Q: An arginine stands out at this site on the bacterial transcription elongation factor GreB, leading an arginine-proline-arginine loop beside a set of strands. What does a 65-residue minibinder need in order to fit there?

The target sequence is: MSRDVRNSEEAPEENDALQLEGGEEEEEEKSSSGHRRYLTRSGAERMHKELLRLLNEERPKVTAEVSAAAAQGDRSENAEYIYGKKRLREIDRRIRFLQKRLDTATIVTPSEQPDPSRVYFGATVTLEDEDEARVTYQIVGSDEIDTAGGRISVESPIAKALLRKKVGDTVEVHRPRGEIEYTLVQIRYL

The starting binder is: MSSQDQVFREIARPQERYPEHPSEDEYEELFEEFLSIFGFDGDDPAVRAEARREFDAFLRRRFRR

Predicted starting complex, target first:
């Protein structure tokens, strides 16, 4: 139907899974899209563990190494001192990144999804192409992409096309290699 | 192991569509598709560089099954 603009029943203020803006916090780095950042509970737990490891293990270790190197005289020519200070800056940058993302993210536990009949953030979806080949992805936050585990960003074209769909729906996804049509054959929240 | 990880282990993954030794042109086309599928920000050079390392690892993973 047309205009697609007036007052469509399908495009209401669809919720977080649909909202790609609404940045209450500072937008971040030239992120032209990540206005609302979501993390799965498991993704947030992994980031938190990394933060604790950096704070409690890695940073103290490198600090001690820098101190030991500093005791060796001319610091400006000590390769261990220079390298250690560089490593500390990298650690501190990573710590700040993790703290900020954990502070500003909306954390979603997929198994608590109230409407599991439709695709929302955190869904695990199985798709079937025209050749009946199947692929399974989990829709996650952009900070928790996992290529080995099939975790795709909610901001990816395929994830966007899937939002709000039900089993049996078809979606057409535009990829660099051309368009492909998938049928959604299973939705799970795990 | 979580239920999520079990599901991923039991279902075929994207690797079934990638050639073992893509030509240089095929590699770049597949890399762009890889960026798109997973949702990496391909306009950020630092993100592209890291994603390229991820893509190389992804290609190797498909053949270690």

A: Every structure and outcome here is a prediction, and none rests on measured binding. Each step mutates the best design so far, called the parent.

Q: What does V7I do, in the binder's first helix?

A: Val7 only grazes target Thr136, Arg188 and Leu190. With isoleucine, predicted binding is much stronger, and this becomes the parent. The binder shifts, leaving Ile7 lightly against target Val135, Tyr137, Thr147 and Gly150. Binder Gln4 now hydrogen-bonds to the backbone of target Ala148, while Gln6 and Arg9 meet target Val135 and Ala133. The gain probably comes from reseating the helix.

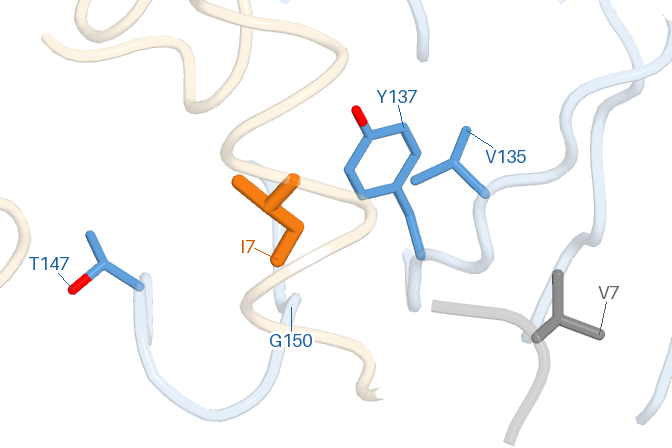
V7I, with the old binder overlaid on the new pose, shows the old side chain in gray, the new in orange, and target Val135, Tyr137, Thr147 and Gly150 in blue. Only one of the repeated predictions is pictured each time, with dashes for its possible hydrogen bonds; the description keeps to bonds found in a majority of the models.

Q: What about R9M with E32I?

A: Arg9 forms a salt bridge with target Asp129 and touches Ala133; Glu32, in the second helix, rests on target Pro176. The pair scores far below the parent. Neither replacement keeps a steady contact, and the binder moves. Losing the charge pairing may matter, but the two effects cannot be separated.

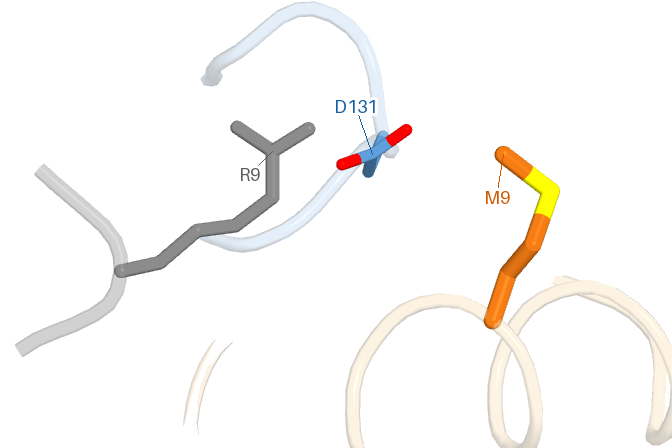
R9M near target Asp131, with the old binder overlaid on the new pose.

Q: And R13G, F34R and I37L together?

A: Binder loop residue Arg13 pairs with target Asp129, touches Ile180 and makes a backbone hydrogen bond to Arg177. In the second helix, Phe34 meets target Thr147, and Ile37 lies against target Tyr137, Ile158 and Arg175. Predicted affinity falls sharply. In a shifted pose, Gly13 only brushes target Arg134, Arg34 still meets Thr147, and Leu37 loses Arg175. No single mutation can be blamed from this step.

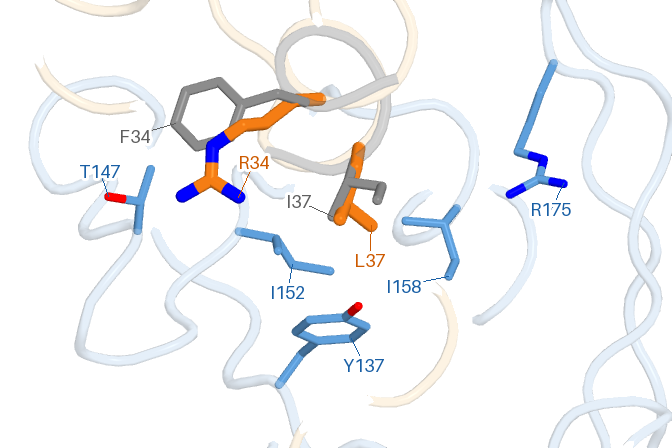
I37L and F34R with target Tyr137, Thr147, Ile152, Ile158 and Arg175.

Q: How does E54V fare, in the third helix?

A: Glu54 hydrogen-bonds to target Thr147. The mutation is predicted to be harmless but no real gain, so the parent stays. Valine packs against the same threonine, whose methyl group may let a nonpolar contact stand in for the polar one.

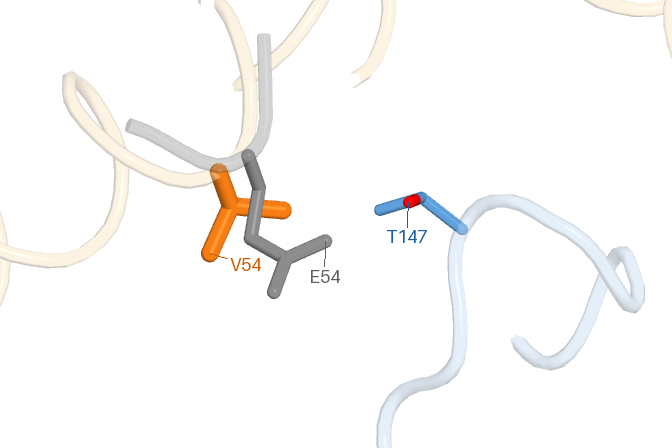
E54V beside target Thr147.

Q: What happens with E33D?

A: Glu33, in the second helix, lies along target Arg175, Pro176 and Arg177, forming salt bridges with the arginines and a hydrogen bond to the Arg177 backbone. Predicted binding is weaker. Aspartate keeps the Arg175 bridge but loses Pro176 and the polar bonds to Arg177. The charge is unchanged, so the shorter reach is the likely cause.

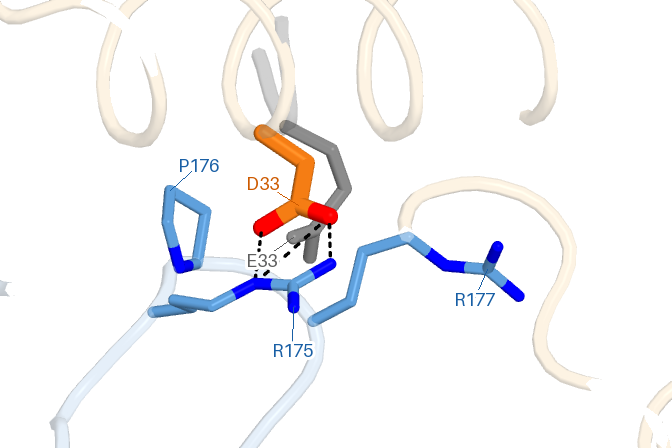
E33D with target Arg175, Pro176 and Arg177.

Q: And E10D, in the first helix?

A: Glu10 touches target Val135, hydrogen-bonds to Tyr182, and holds Arg175 through a salt bridge and a backbone hydrogen bond. It also sits near the like charge of target Asp129. This step scores below the parent. Asp10 has no lasting contact, and the binder shifts, losing the contacts that its Gln4, Gln6 and Arg9 gained earlier. In this parent, the shorter acid apparently cannot settle among the same partners.

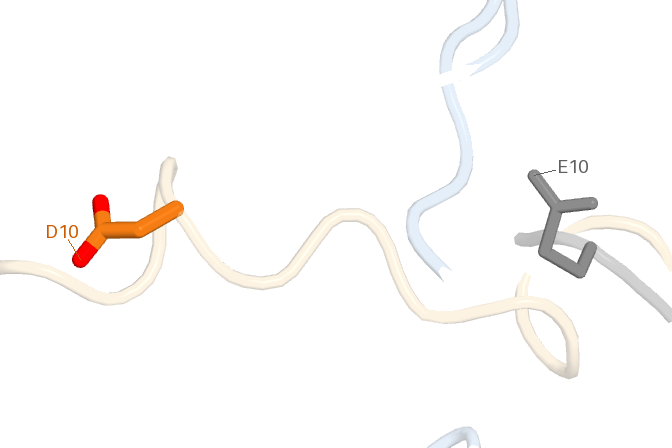
E10D, with the old binder overlaid on the new pose and no target residue near enough to draw.

Q: What does E10Q with R13V give?

A: Glu10 and Arg13 form salt bridges with target Arg175 and Asp129, respectively. Predicted affinity is much lower. The pose changes and neither new residue engages the target, plausibly because neutral side chains cannot replace those charge pairs.

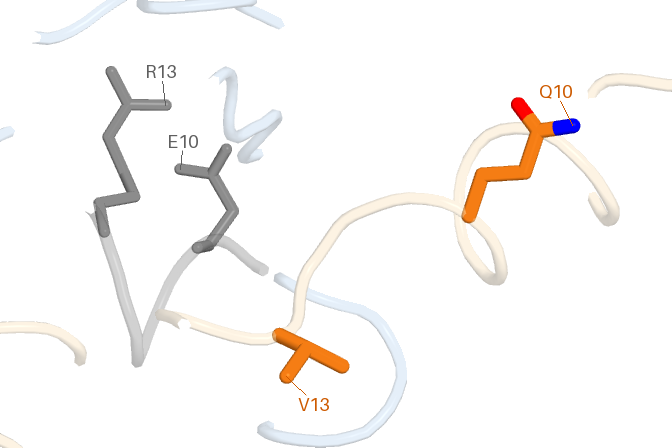
E10Q and R13V, with the old binder overlaid on the new pose and no target residue within drawing range.

Q: How about E10L with F38Y?

A: Glu10 holds target Arg175 and Tyr182. Phe38, in the second helix, nestles against target Ile145, Thr147 and Ile152, with a backbone-to-backbone hydrogen bond to Ser153. The combination is predicted to be very harmful. Tyr38 keeps those contacts, whereas Leu10 disengages and the binder moves. That points toward position 10, though it does not clear the tyrosine.

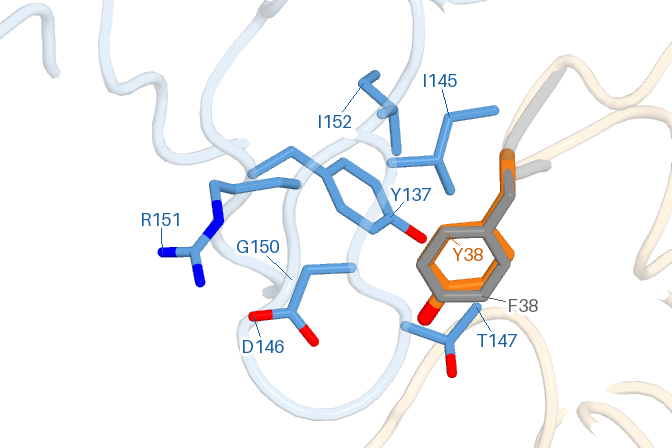
F38Y among target Tyr137, Ile145, Thr147, Gly150 and Ile152.

Q: What comes of S3Q with R62V?

A: Ser3, early in the first helix, just brushes target Ala148, and Arg62, in the third, has no stable target contact. Predicted affinity rises, and both mutations enter the parent. Gln3 hydrogen-bonds to the backbone of target Thr136, and binder Arg13 gains salt bridges with target Glu130 and Asp131. Glutamine's longer reach is a plausible reason, but neither mutation is tested alone.

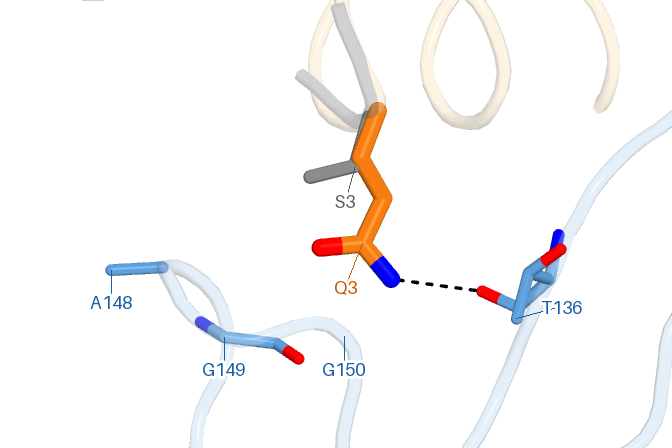
S3Q with target Thr136, Ala148, Gly149 and Gly150.

Q: And A12S with E54Q?

A: Ala12, in the first helix, grazes target Arg177, while Glu54 hydrogen-bonds to target Thr147. Predicted binding is weaker than the parent's. Both replacements keep those contacts, and binder Glu10 stops packing against target Asp129. The contacts do not really explain the decline.

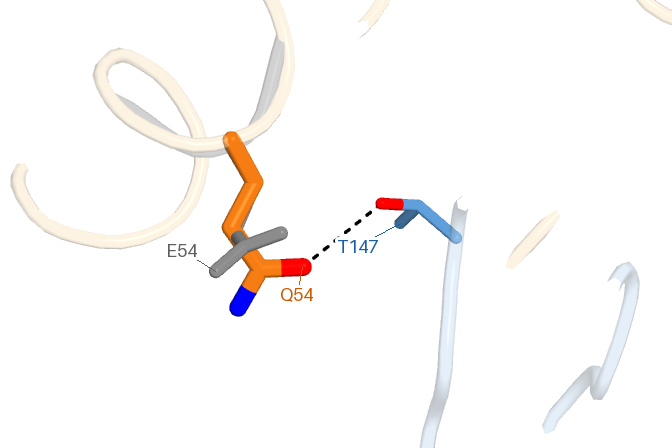
E54Q beside target Thr147.

Q: What does E10Y do?

A: Glu10 now lies against target Asp129, Val135 and Tyr182, still paired with Arg175. Predicted affinity falls steeply. Tyrosine hydrogen-bonds to the target backbone at Leu127, Asp129 and Ala133, but the salt bridge is gone, and binder Gln3 and Gln4 lose bonds to target Thr136 and Thr147. The ring's new contacts seemingly cannot repay those losses.

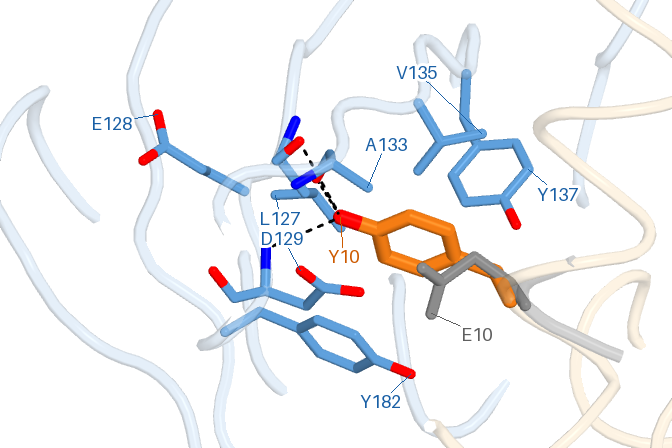
E10Y with target Leu127, Asp129, Ala133, Val135 and Tyr182.

Q: What about E10D, R13G and R17D together?

A: Glu10 bridges to target Arg175, and Arg13 to target Asp129, Glu130 and Asp131. Arg17, in the binder's loop, has no steady partner. This design scores above the parent and replaces it. Asp10 keeps target Val135, Arg175 and Tyr182, adds a hydrogen bond to Tyr137 and a backbone one to Arg177, and no longer crowds Asp129. Gly13 hardly reaches the target, and binder Glu33 loses its salt bridge to target Arg177.

Since E10D alone is predicted to be harmful in the earlier parent, context evidently matters. Removing the bulky Arg13 may let the shorter acid settle in, but R17D or the intervening S3Q and R62V could also contribute.

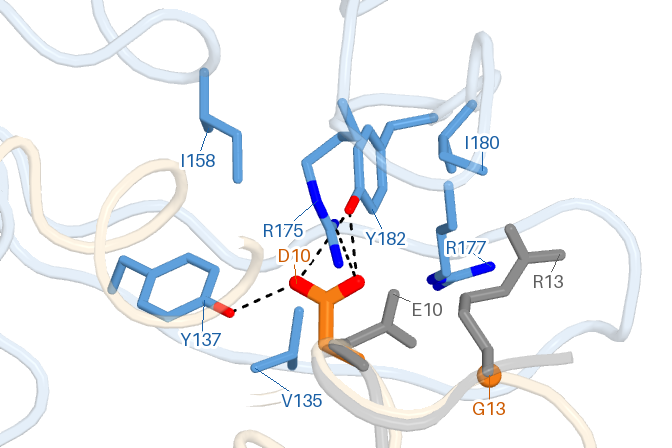
E10D and R13G with target Val135, Tyr137, Arg175, Arg177 and Tyr182.

Q: How does F38L fare?

A: Phe38 covers target Ile145, Thr147, Gly150, Arg151 and Ile152. With leucine, predicted binding is far weaker. The backbone bond to target Ser153 survives, but contact with Gly150 and Arg151 goes, and the pose shifts. A broad, flat ring probably fills this patch better than a smaller branched chain.

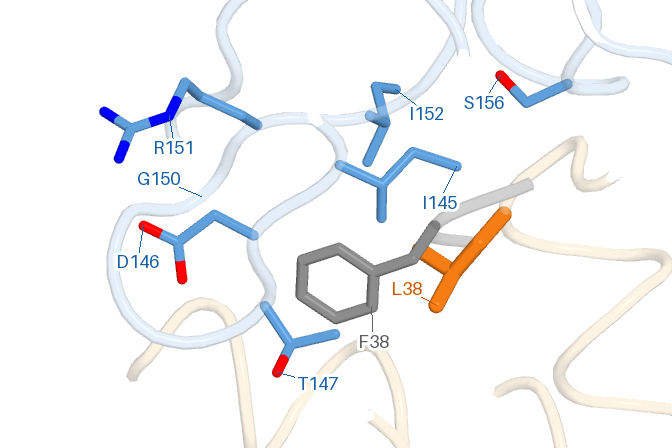
F38L with target Ile145, Thr147, Gly150, Arg151 and Ile152.

Q: And D10L, P14K and S36I?

A: Asp10 bonds to target Tyr137, Arg175, Arg177 and Tyr182. Pro14, in the binder's loop, skims target Asp131 and Arg177, and Ser36, in the second helix, rests on target Pro176. The trio scores far below the parent. No reliable placement of the binder emerges, so there are no new contacts to interpret. Losing the polar bonds of Asp10 is a reasonable suspect, though not an isolated one.

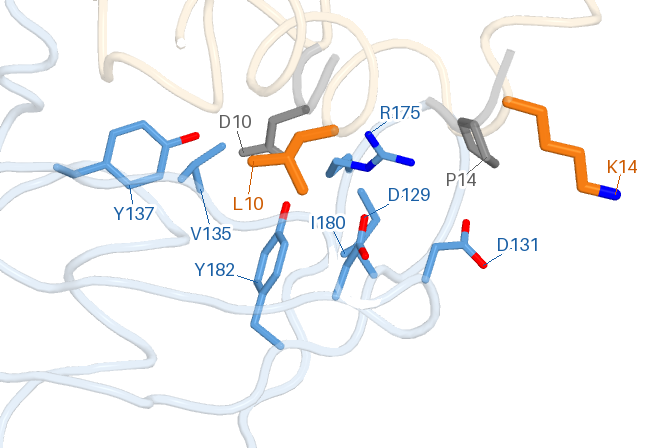
D10L and P14K with target Asp129, Asp131, Tyr137, Arg175 and Tyr182.

Q: What happens with I7L, D10K and I37Y?

A: Ile7 rests on target Tyr137, Asp10 pairs with target Arg175, and Ile37 contacts both of those plus target Ile158. Predicted affinity is far lower. Leu7 only grazes Tyr137, Lys10 pairs with target Asp129 instead, and Tyr37 hydrogen-bonds to Tyr137. The binder shifts, and its Gln3 and Gln4 lose their bonds to the target backbone. The charge reversal may pull the first helix out of place, though the other mutations may share the blame.

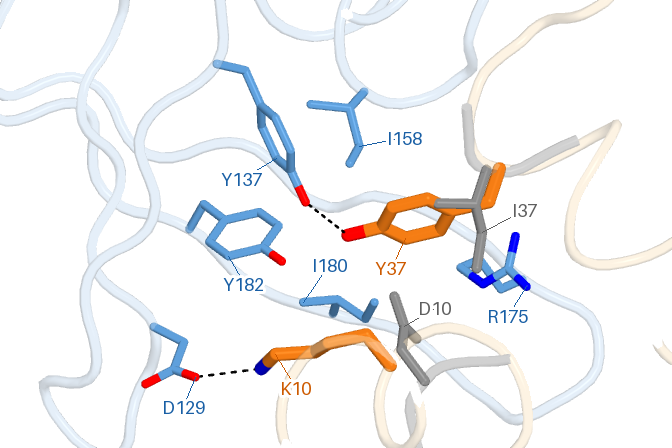
D10K and I37Y with target Asp129, Tyr137, Ile158 and Arg175, the old binder overlaid on the new pose.

Q: What does I37L do by itself?

A: Ile37 sits against target Tyr137, Ile158 and Arg175. Predicted affinity is about unchanged, and the parent is kept. Leucine loses Arg175 but retains the other partners, suggesting that nonpolar packing on Tyr137 and Ile158 suffices. It also hints that the earlier drop with R13G and F34R owes little to I37L, although that parent differs.

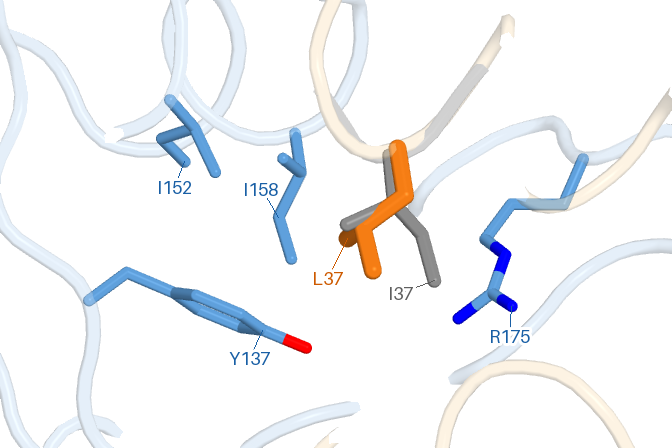
I37L with target Tyr137, Ile152, Ile158 and Arg175.

Q: Which design is best overall?

A: The one carrying S3Q, V7I, E10D, R13G, R17D and R62V. Its predicted binding is much stronger than the starting binder's, and its interface is modelled with confidence.

Its sequence is: MSQQDQIFRDIAGPQEDYPEHPSEDEYEELFEEFLSIFGFDGDDPAVRAEARREFDAFLRRVFRR

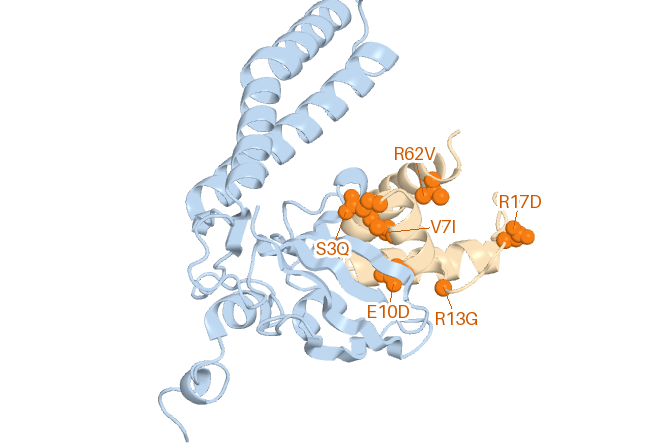
The whole final complex, with the target pale blue, the binder pale orange, and side chains that differ from the start as orange spheres.

Q: So what does this target want from a binder?

A: The predictions favor acids facing the target's arginine loop. Binder position 33 does better with the reach of glutamate. Position 10 suits an acid that meets target Arg175 and Tyr182: glutamate in the earlier setting with Arg13, or aspartate alongside Gly13 and Asp17.

They also favor phenylalanine at 38 over target Ile145 and Ile152, isoleucine or leucine at 37 against target Tyr137 and Ile158, and isoleucine at 7, where it appears to seat the first helix. In the best design, glutamines at 3 and 4 bond to the target backbone, while position 54 appears able to meet target Thr147 with either glutamate or valine.

The changes to avoid, on these predictions, are shortening Glu33, shrinking Phe38, and making positions 9 and 32 nonpolar together. Every design without an acid at position 10 also scores far below its parent, even when the replacement finds new contacts.